# A minibinder for epoxyqueuosine reductase QueH

The target is epoxyqueuosine reductase QueH from Eubacteriales.

Target sequence: MSDKKLLLHICCAPCATGVIQKLKNDGGFLITGYYYNPNIHPTEENNARRNSVKALAEDENIHVIYSDLVMVNYWKENLEGKKERRCNFCYSIRINQAAKTAAENGFEAFSTSLLISPWQDHEKVRRIAETACKKYGIEFVYQDFRPFYRQGKNEAYRRGYYLQKYCGCIFSYNESDHKKKPIYTHWD

Starting binder: SVAEAIRRIFELLKSGASPEEKFVAFVEIMTDVFEEEPNNISKKQFKRLLKLYDVFVKQFDKVFGGDDDYDDDDDDDDDFDLDDFDDDDDD

Computed backbone of the complex, before any changes:
Amino acid sequence: MSDKKLLLHICCAPCATGVIQKLKNDGGFLITGYYYNPNIHPTEENNARRNSVKALAEDENIHVIYSDLVMVNYWKENLEGKKERRCNFCYSIRINQAAKTAAENGFEAFSTSLLISPWQDHEKVRRIAETACKKYGIEFVYQDFRPFYRQGKNEAYRRGYYLQKYCGCIFSYNESDHKKKPIYTHWD
Amino acid sequence: SVAEAIRRIFELLKSGASPEEKFVAFVEIMTDVFEEEPNNISKKQFKRLLKLYDVFVKQFDKVFGGDDDYDDDDDDDDDFDLDDFDDDDDD
């Protein structure tokens, strides 16, 4: 009967909405979120996404731990190049730090909202998370959340959460042609 | 410190750990540096860490039969999450 304490790495509110709803429907978890996304640039964009996660935390009645870390200078100066390499680096630092945090704070299980994306390298995300959880001695709760992607996004839209217009990093901002993309002139 | 991180990385390279275990341990070393002194890593130091990251990620990918050269066959999928948001034209 006792629910298992699970730390869920949250990349954004729309993705997390679908994952949280699926995990709640399954039952058996006490979900705590962990917002850790130093790859989301600039600080103004990170703030907008983090504020939507605060709204999600309230709407879902869950606790979320937040990191304010934004590392645009490291991306800008050193990660220009192949999209796959940049994205794999972003998966690695977020998943490893979140799994370590889960283990150090007495959580019994770990998962990540990155597993809901139909556009990211699902098998790479899964394998990084499996390996990190094995190293830190914490249960990796793997599910293929991709079937819940549209449902979660639609609910996020209905709730009025911020809907991002680019993946998150400065390179994805420059590559996006989205007509409603925010205009940022200051990159901290 | 980055000097201590580099020593830990060389000890990691000598270890008998699997490529997967080495990769995760390397990422832990990098994030430890980021958490201790964000933005105190020089450009030269960070470039050196990324060269070592490339070594570990290649070994990690090789174990899973991923002989894909990231240089040749890149995907432009970085914006796929944004494709689901290009419908916000309607009020």

All structures and binding effects described here are computed; none has been measured.

## Helices 2 and 3 around target F89 and N88

What happens when the binder takes the substitutions M30L and L50I? The predicted effect is positive, and this variant becomes the parent sequence, on which later rounds build until another improves on it. L30 in helix 2 and I50 in helix 3 both stay against target F89, while I50 keeps target L79 but leaves N78. Branched aliphatic side chains may fit this hydrophobic patch better, though neither change is tested alone.

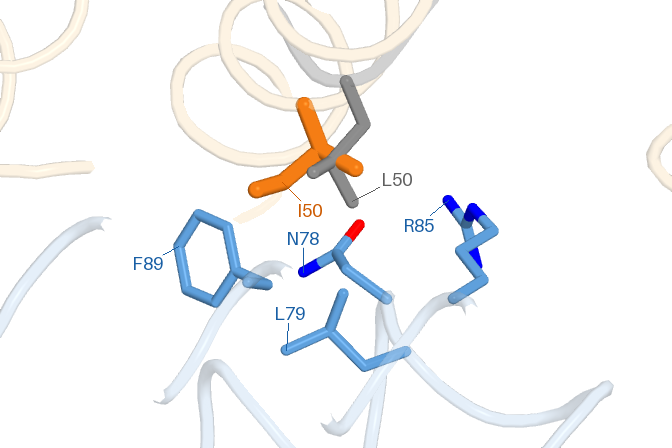
L50I near target N78, L79, R85 and F89, with the old side chain gray, the new one orange and target residues blue. Only one of the repeated predictions is pictured each time, with dashes for its possible hydrogen bonds; only those that persist from model to model count as bonds in the text.

How does the binder fare with E35Q, V57Y and D74Y? It is expected to be a stronger binder, and all three are kept. As the binder repositions, Q35 in helix 2 settles against target Q97. In helix 3, Y57 hydrogen-bonds to target N88, where valine made no lasting contact, and Y74 in the acidic tail finds target C87. Longer reach may explain the tyrosines' contacts, but the credit is shared.

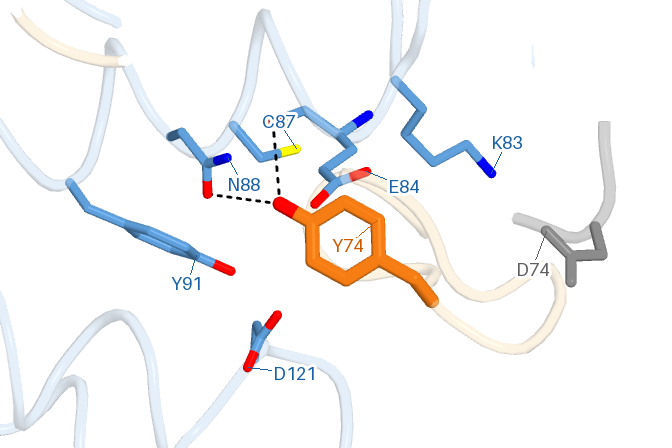
D74Y near target K83, C87 and Y91, with the old binder overlaid on the new pose.

## The acidic tail and the ends of the helices

Do D69E and D78R, both in the tail, make a difference? They are predicted to be neutral, so the parent sequence stands. Position 69 loses a salt bridge to target K82 but also escapes the like charge of target E84, which may balance out. Position 78 stays free of the target with either charge.

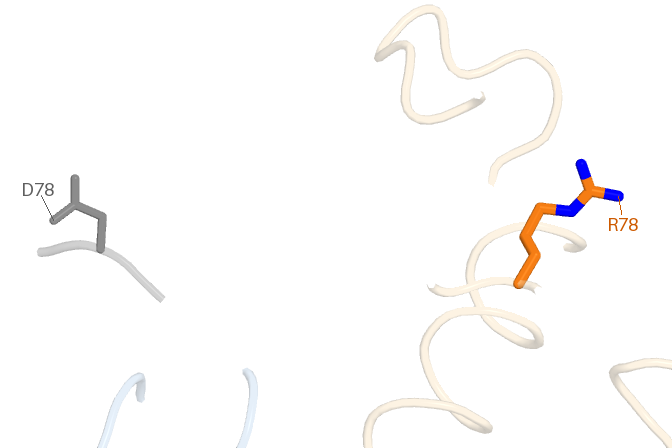
D78R, with the old binder overlaid on the new pose and no target residue close enough to draw.

What about E28F in helix 2 with F64W in helix 3? The pair is predicted to destabilize the complex and is dropped. F28 lies against target K135 and Y136 but cannot keep glutamate's salt bridge to K100. The binder moves, its E20 leaving target T131 and its V24 leaving A132 and K135. Since W64 still meets target R127, the bulky ring between lysines is the likelier cause.

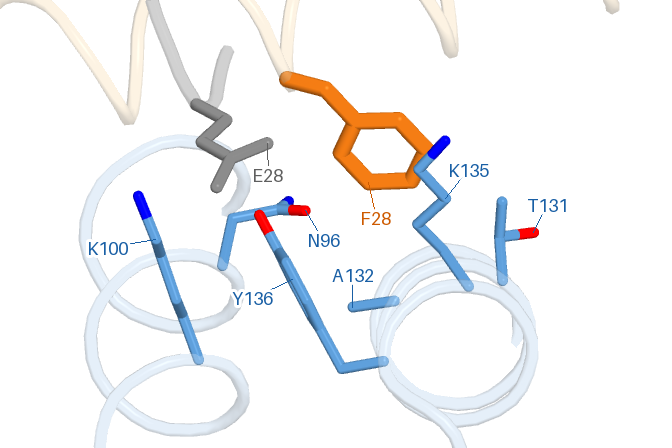
E28F among target K100, K135 and Y136.

Suppose F64Q is combined with the tail substitutions D76S and F80L? The predicted effect is neutral, and none is retained. Q64 lets go of target R127, L80 loses phenylalanine's contact with target Y149, and position 76 remains unengaged. Neither aromatic contact seems essential.

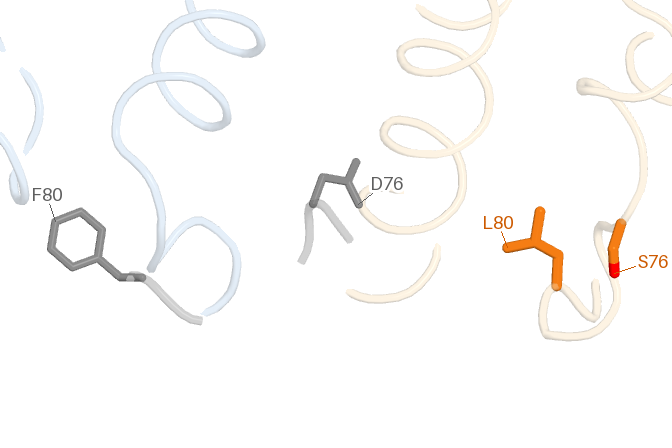
F80L and D76S, with the old binder overlaid on the new pose and no target residue close enough to draw.

How do E20D in helix 2 and F64H compare with the parent sequence? Predicted binding is about the same, so they are set aside. D20 still rests against target T131 and H64 against target R127. A shorter acid and a more polar ring apparently do the same jobs.

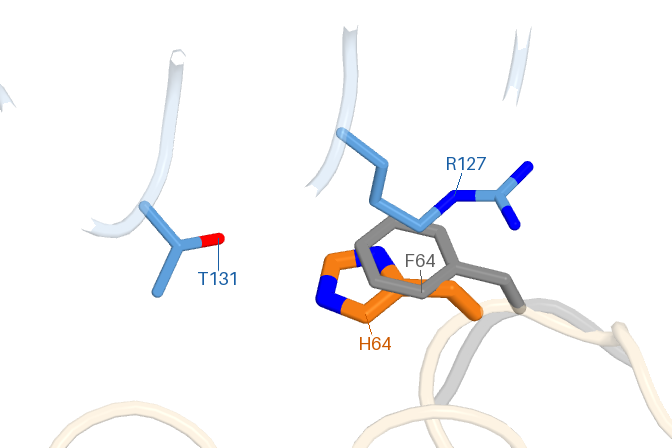
F64H beside target R127 and T131.

And D75S with F80Y in the tail? These are predicted to be neutral and are not kept. S75 makes a backbone hydrogen bond to target K83, which aspartate only grazed, while Y80 moves from target Y149 to K165, Y166, S176 and H178. The extra contacts bring no gain, perhaps because such a charged tail has no settled position.

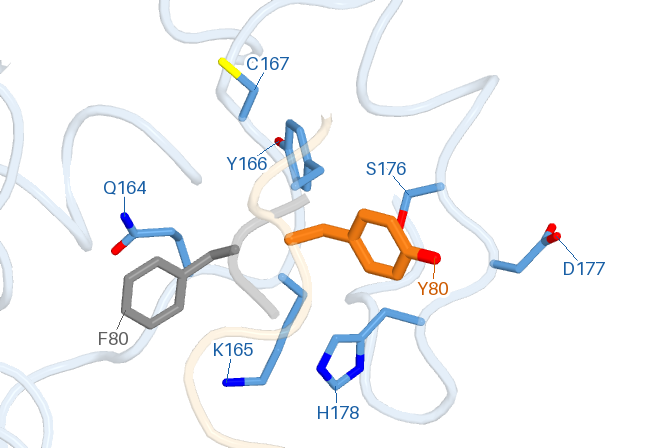
F80Y near target K165, Y166, S176 and H178.

## Helix 2 along target N96, K100 and K135

What follows from V27L and T31S, a turn apart in helix 2? They are predicted to be beneficial, and both join the parent sequence. L27 stays against target S92 and N96, leaves I93 and adds a backbone hydrogen bond involving N96. S31 gives up threonine's packing against target I93 and Q97 but hydrogen-bonds to both N96 and Q97. The pair may seat the helix better against these amides, even though binder E28 loses its salt bridge to target K100.

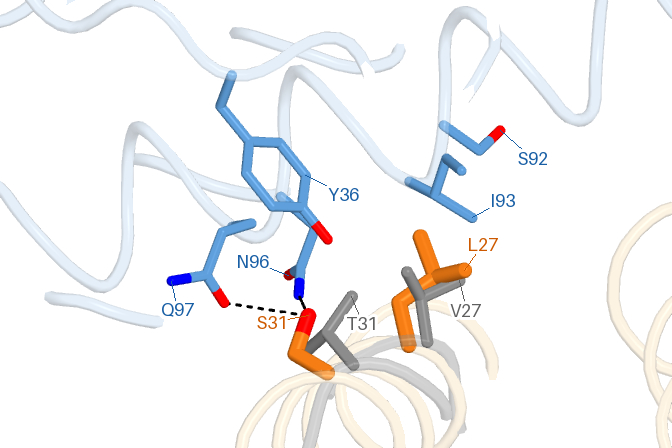
V27L and T31S beside target S92, I93, N96 and Q97.

What does E28D do by itself? It is predicted to stabilize the complex and is carried forward. Glutamate was paired with target K135. Aspartate pairs with K100 instead, gains a backbone hydrogen bond there and hydrogen-bonds to target Y136. The charge is unchanged, so the shorter reach probably places the carboxylate better.

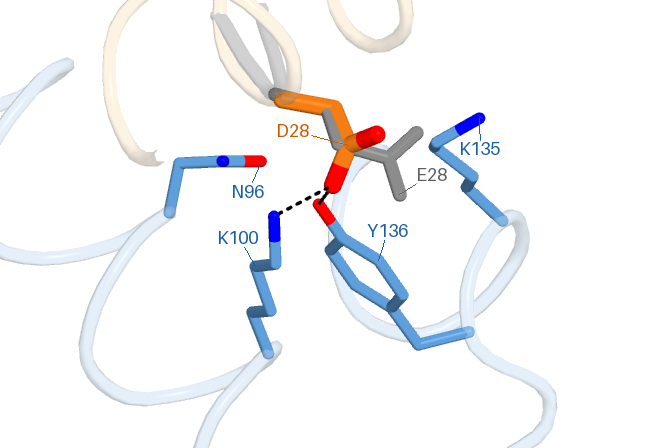
E28D among target N96, K100, K135 and Y136.

Where do the neighbouring substitutions V24A and A25N lead? The result is expected to be a stronger binder and becomes the parent sequence. A24 keeps target K135 but releases T131 and A132, while N25 hydrogen-bonds to K135, which alanine only brushed. Binder E20 gains a hydrogen bond to target T131 and a salt bridge to K134, though binder S31 loses its bond to target Q97. Less bulk beside a new polar partner may let the helix settle more favorably.

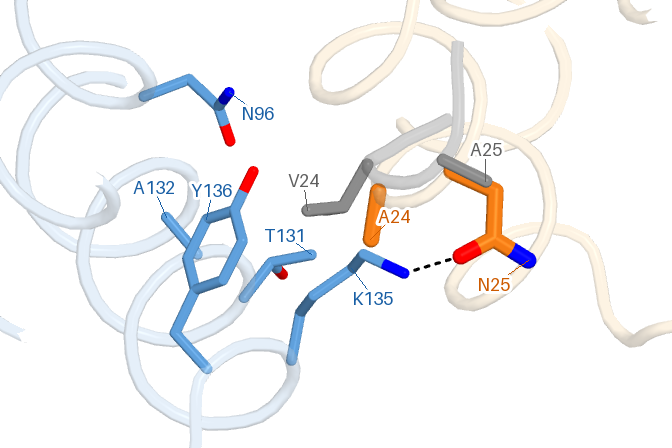
V24A and A25N near target T131, A132 and K135.

## Helix flanks and the tail

What comes of K47S in helix 3 with L82R in the tail? The predicted effect is neutral, leaving the parent sequence in place. Lysine and serine alike only skim target N78, and R82 makes just glancing contact with target W119 and Y149. Both positions seem peripheral.

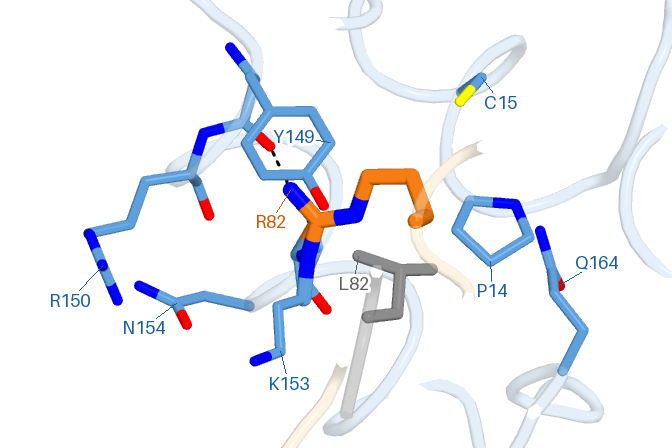
L82R near target Y149, R150 and K153.

How does F23S in helix 2 go with D76F in the tail? The pair is predicted to be strongly deleterious and is discarded. No reliable bound arrangement emerges, so new contacts cannot be read. F23 only brushed target S92 and I128, and D76 target K83 and W119, which hardly explains the loss. F23 might support the binder's own fold, or an exposed F76 might disturb the tail.

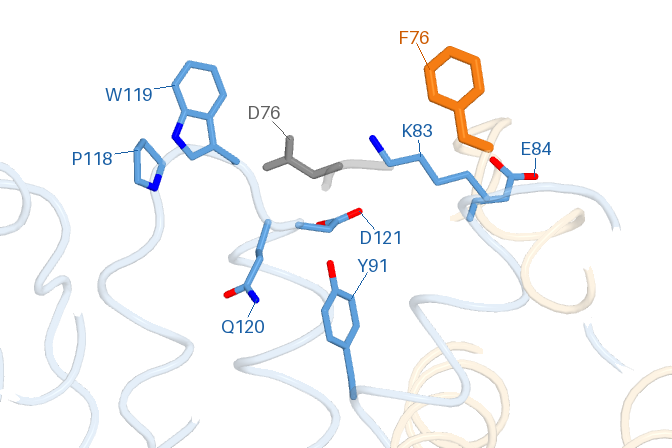
D76F near target K83, W119 and Q120, with the variant overlaid on the earlier design's pose.

Do F80L and D81T in the tail change the picture? Predicted binding holds level, and neither is adopted. L80 loses a faint contact with target Q164, and position 81 stays clear of the target, so little seems to be at stake.

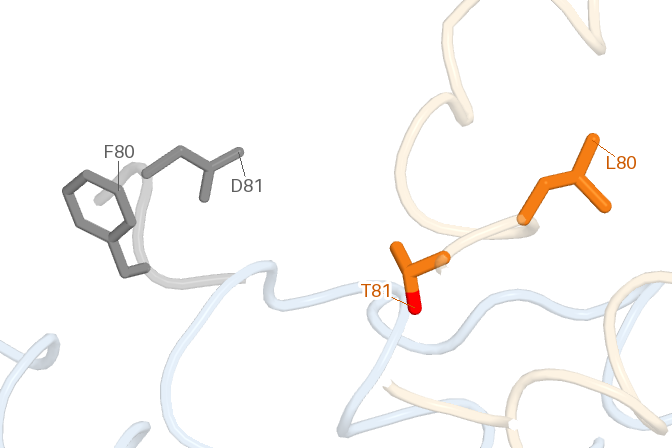
F80L and D81T, with the old binder overlaid on the new pose and no target residue close enough to draw.

What if D81T is paired with L82E? This is predicted to be neutral, and the parent sequence remains. Both positions were unengaged; now T81 grazes target Y149 and E82 target K153, without forming a salt bridge.

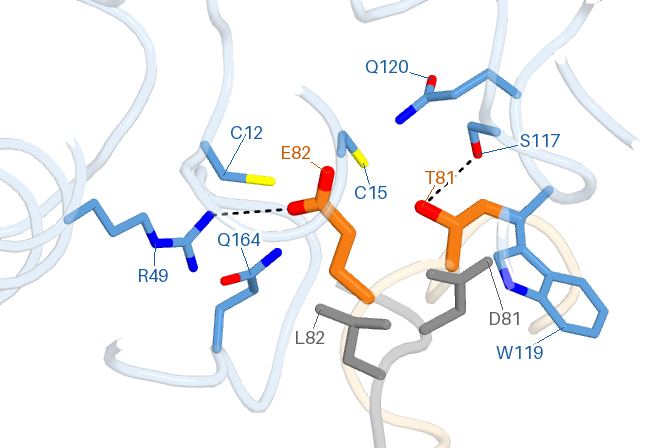
D81T and L82E near target W119, Q120 and Q164.

What is the effect of F23I together with K43L in helix 3? The variant is expected to be a weaker binder and is not kept. I23 trades faint contact with target S92 and I128 for equally faint contact with T131. L43 adds target Y74 but removes a positive charge beside target E77. Elsewhere, binder F34 leaves target F89 and binder Y57 loses its hydrogen bond to target N88. Either substitution could be responsible, although both variants lacking F23 fare worse.

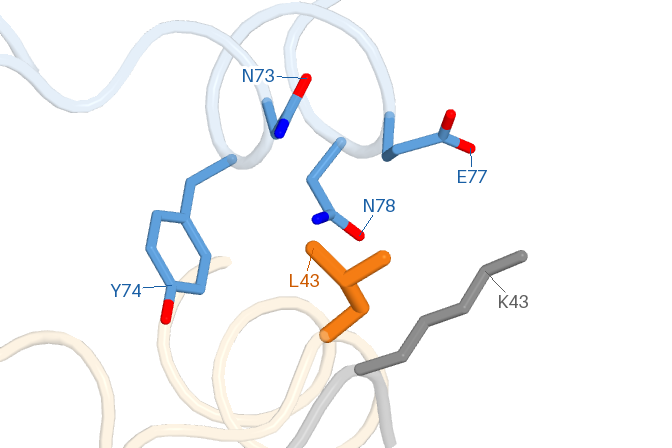
K43L beside target Y74, E77 and N78.

What happens with F34L in helix 2 and Y57F and F64Q in helix 3? Together they are predicted to be neutral and are left behind. L34 keeps target M71 and I93 but not F89. F57 cannot hydrogen-bond to target N88, yet stays against it and reaches K124, while Q64 still meets target R127. Binder D61 regains a salt bridge to target K124, which may offset the losses.

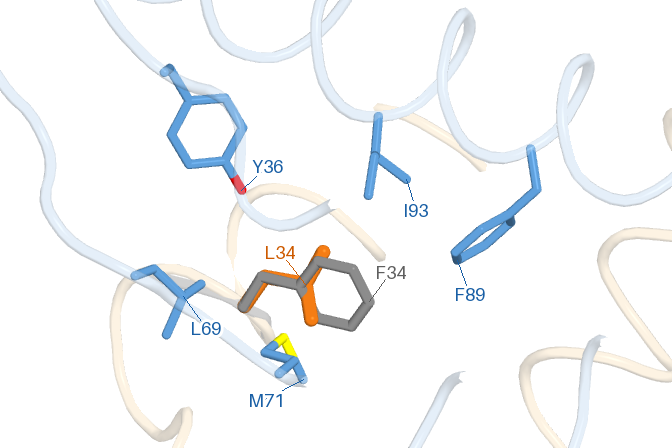
F34L near target M71, F89 and I93.

How about E20A with D72N and F80M in the tail? No change in binding is predicted, so the parent sequence stays. A20 gives up the hydrogen bond to target T131 and the salt bridge to K134, and neither tail residue holds the target. Those bonds at the helix's edge may contribute little.

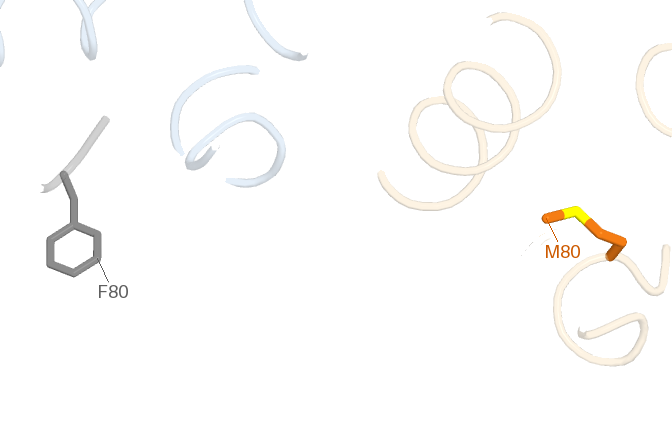
F80M, with the old binder overlaid on the new pose and no target residue close enough to draw.

Does F80W alone matter? Its predicted effect is neutral, and it is not retained. The larger ring loses the faint contact with target Q164 and finds no lasting partner, consistent with the indifference to other residues tried here.

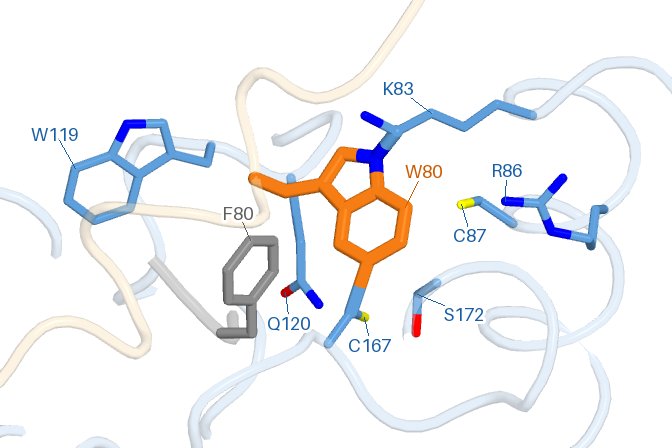
F80W near target K83, W119 and C167, with the old binder overlaid on the new pose.

## The whole interface

The best design is the one reached with V24A and A25N, which also carries V27L, E28D, M30L, T31S, E35Q, L50I, V57Y and D74Y. It is expected to be a far stronger binder than the starting design, and its interface is modelled with confidence.

Final binder: SVAEAIRRIFELLKSGASPEEKFANFLDILSDVFQEEPNNISKKQFKRLIKLYDVFYKQFDKVFGGDDDYDDDYDDDDDFDLDDFDDDDDD

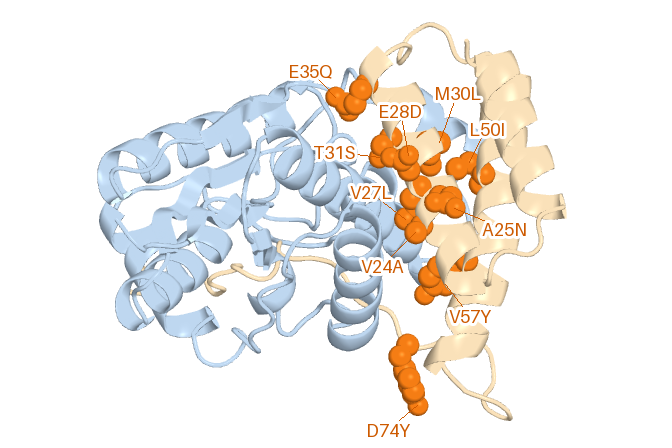
The final complex, with the target pale blue, the binder pale orange and side chains that differ from the start as orange spheres.

The predictions favor an interface carried by binder helices 2 and 3. Hydrophobic side chains at binder positions 30, 34, 46, 50 and 53 surround target F89, and an aromatic ring at 57 meets target N88. Along helix 2, they favor a small residue at 24, leucine at 27, and hydrogen-bonding side chains at 25, 31 and 35, facing target K135, N96 and Q97. The clearest single preference is aspartate at binder position 28, between target K100 and Y136.

The predictions argue against a bulky aromatic at 28 and against replacing binder F23 or K43, though each warning comes from combined substitutions. Binder positions 20 and 64 are fairly tolerant, and substitutions confined to the tail bring no predicted gain, even when they add contacts.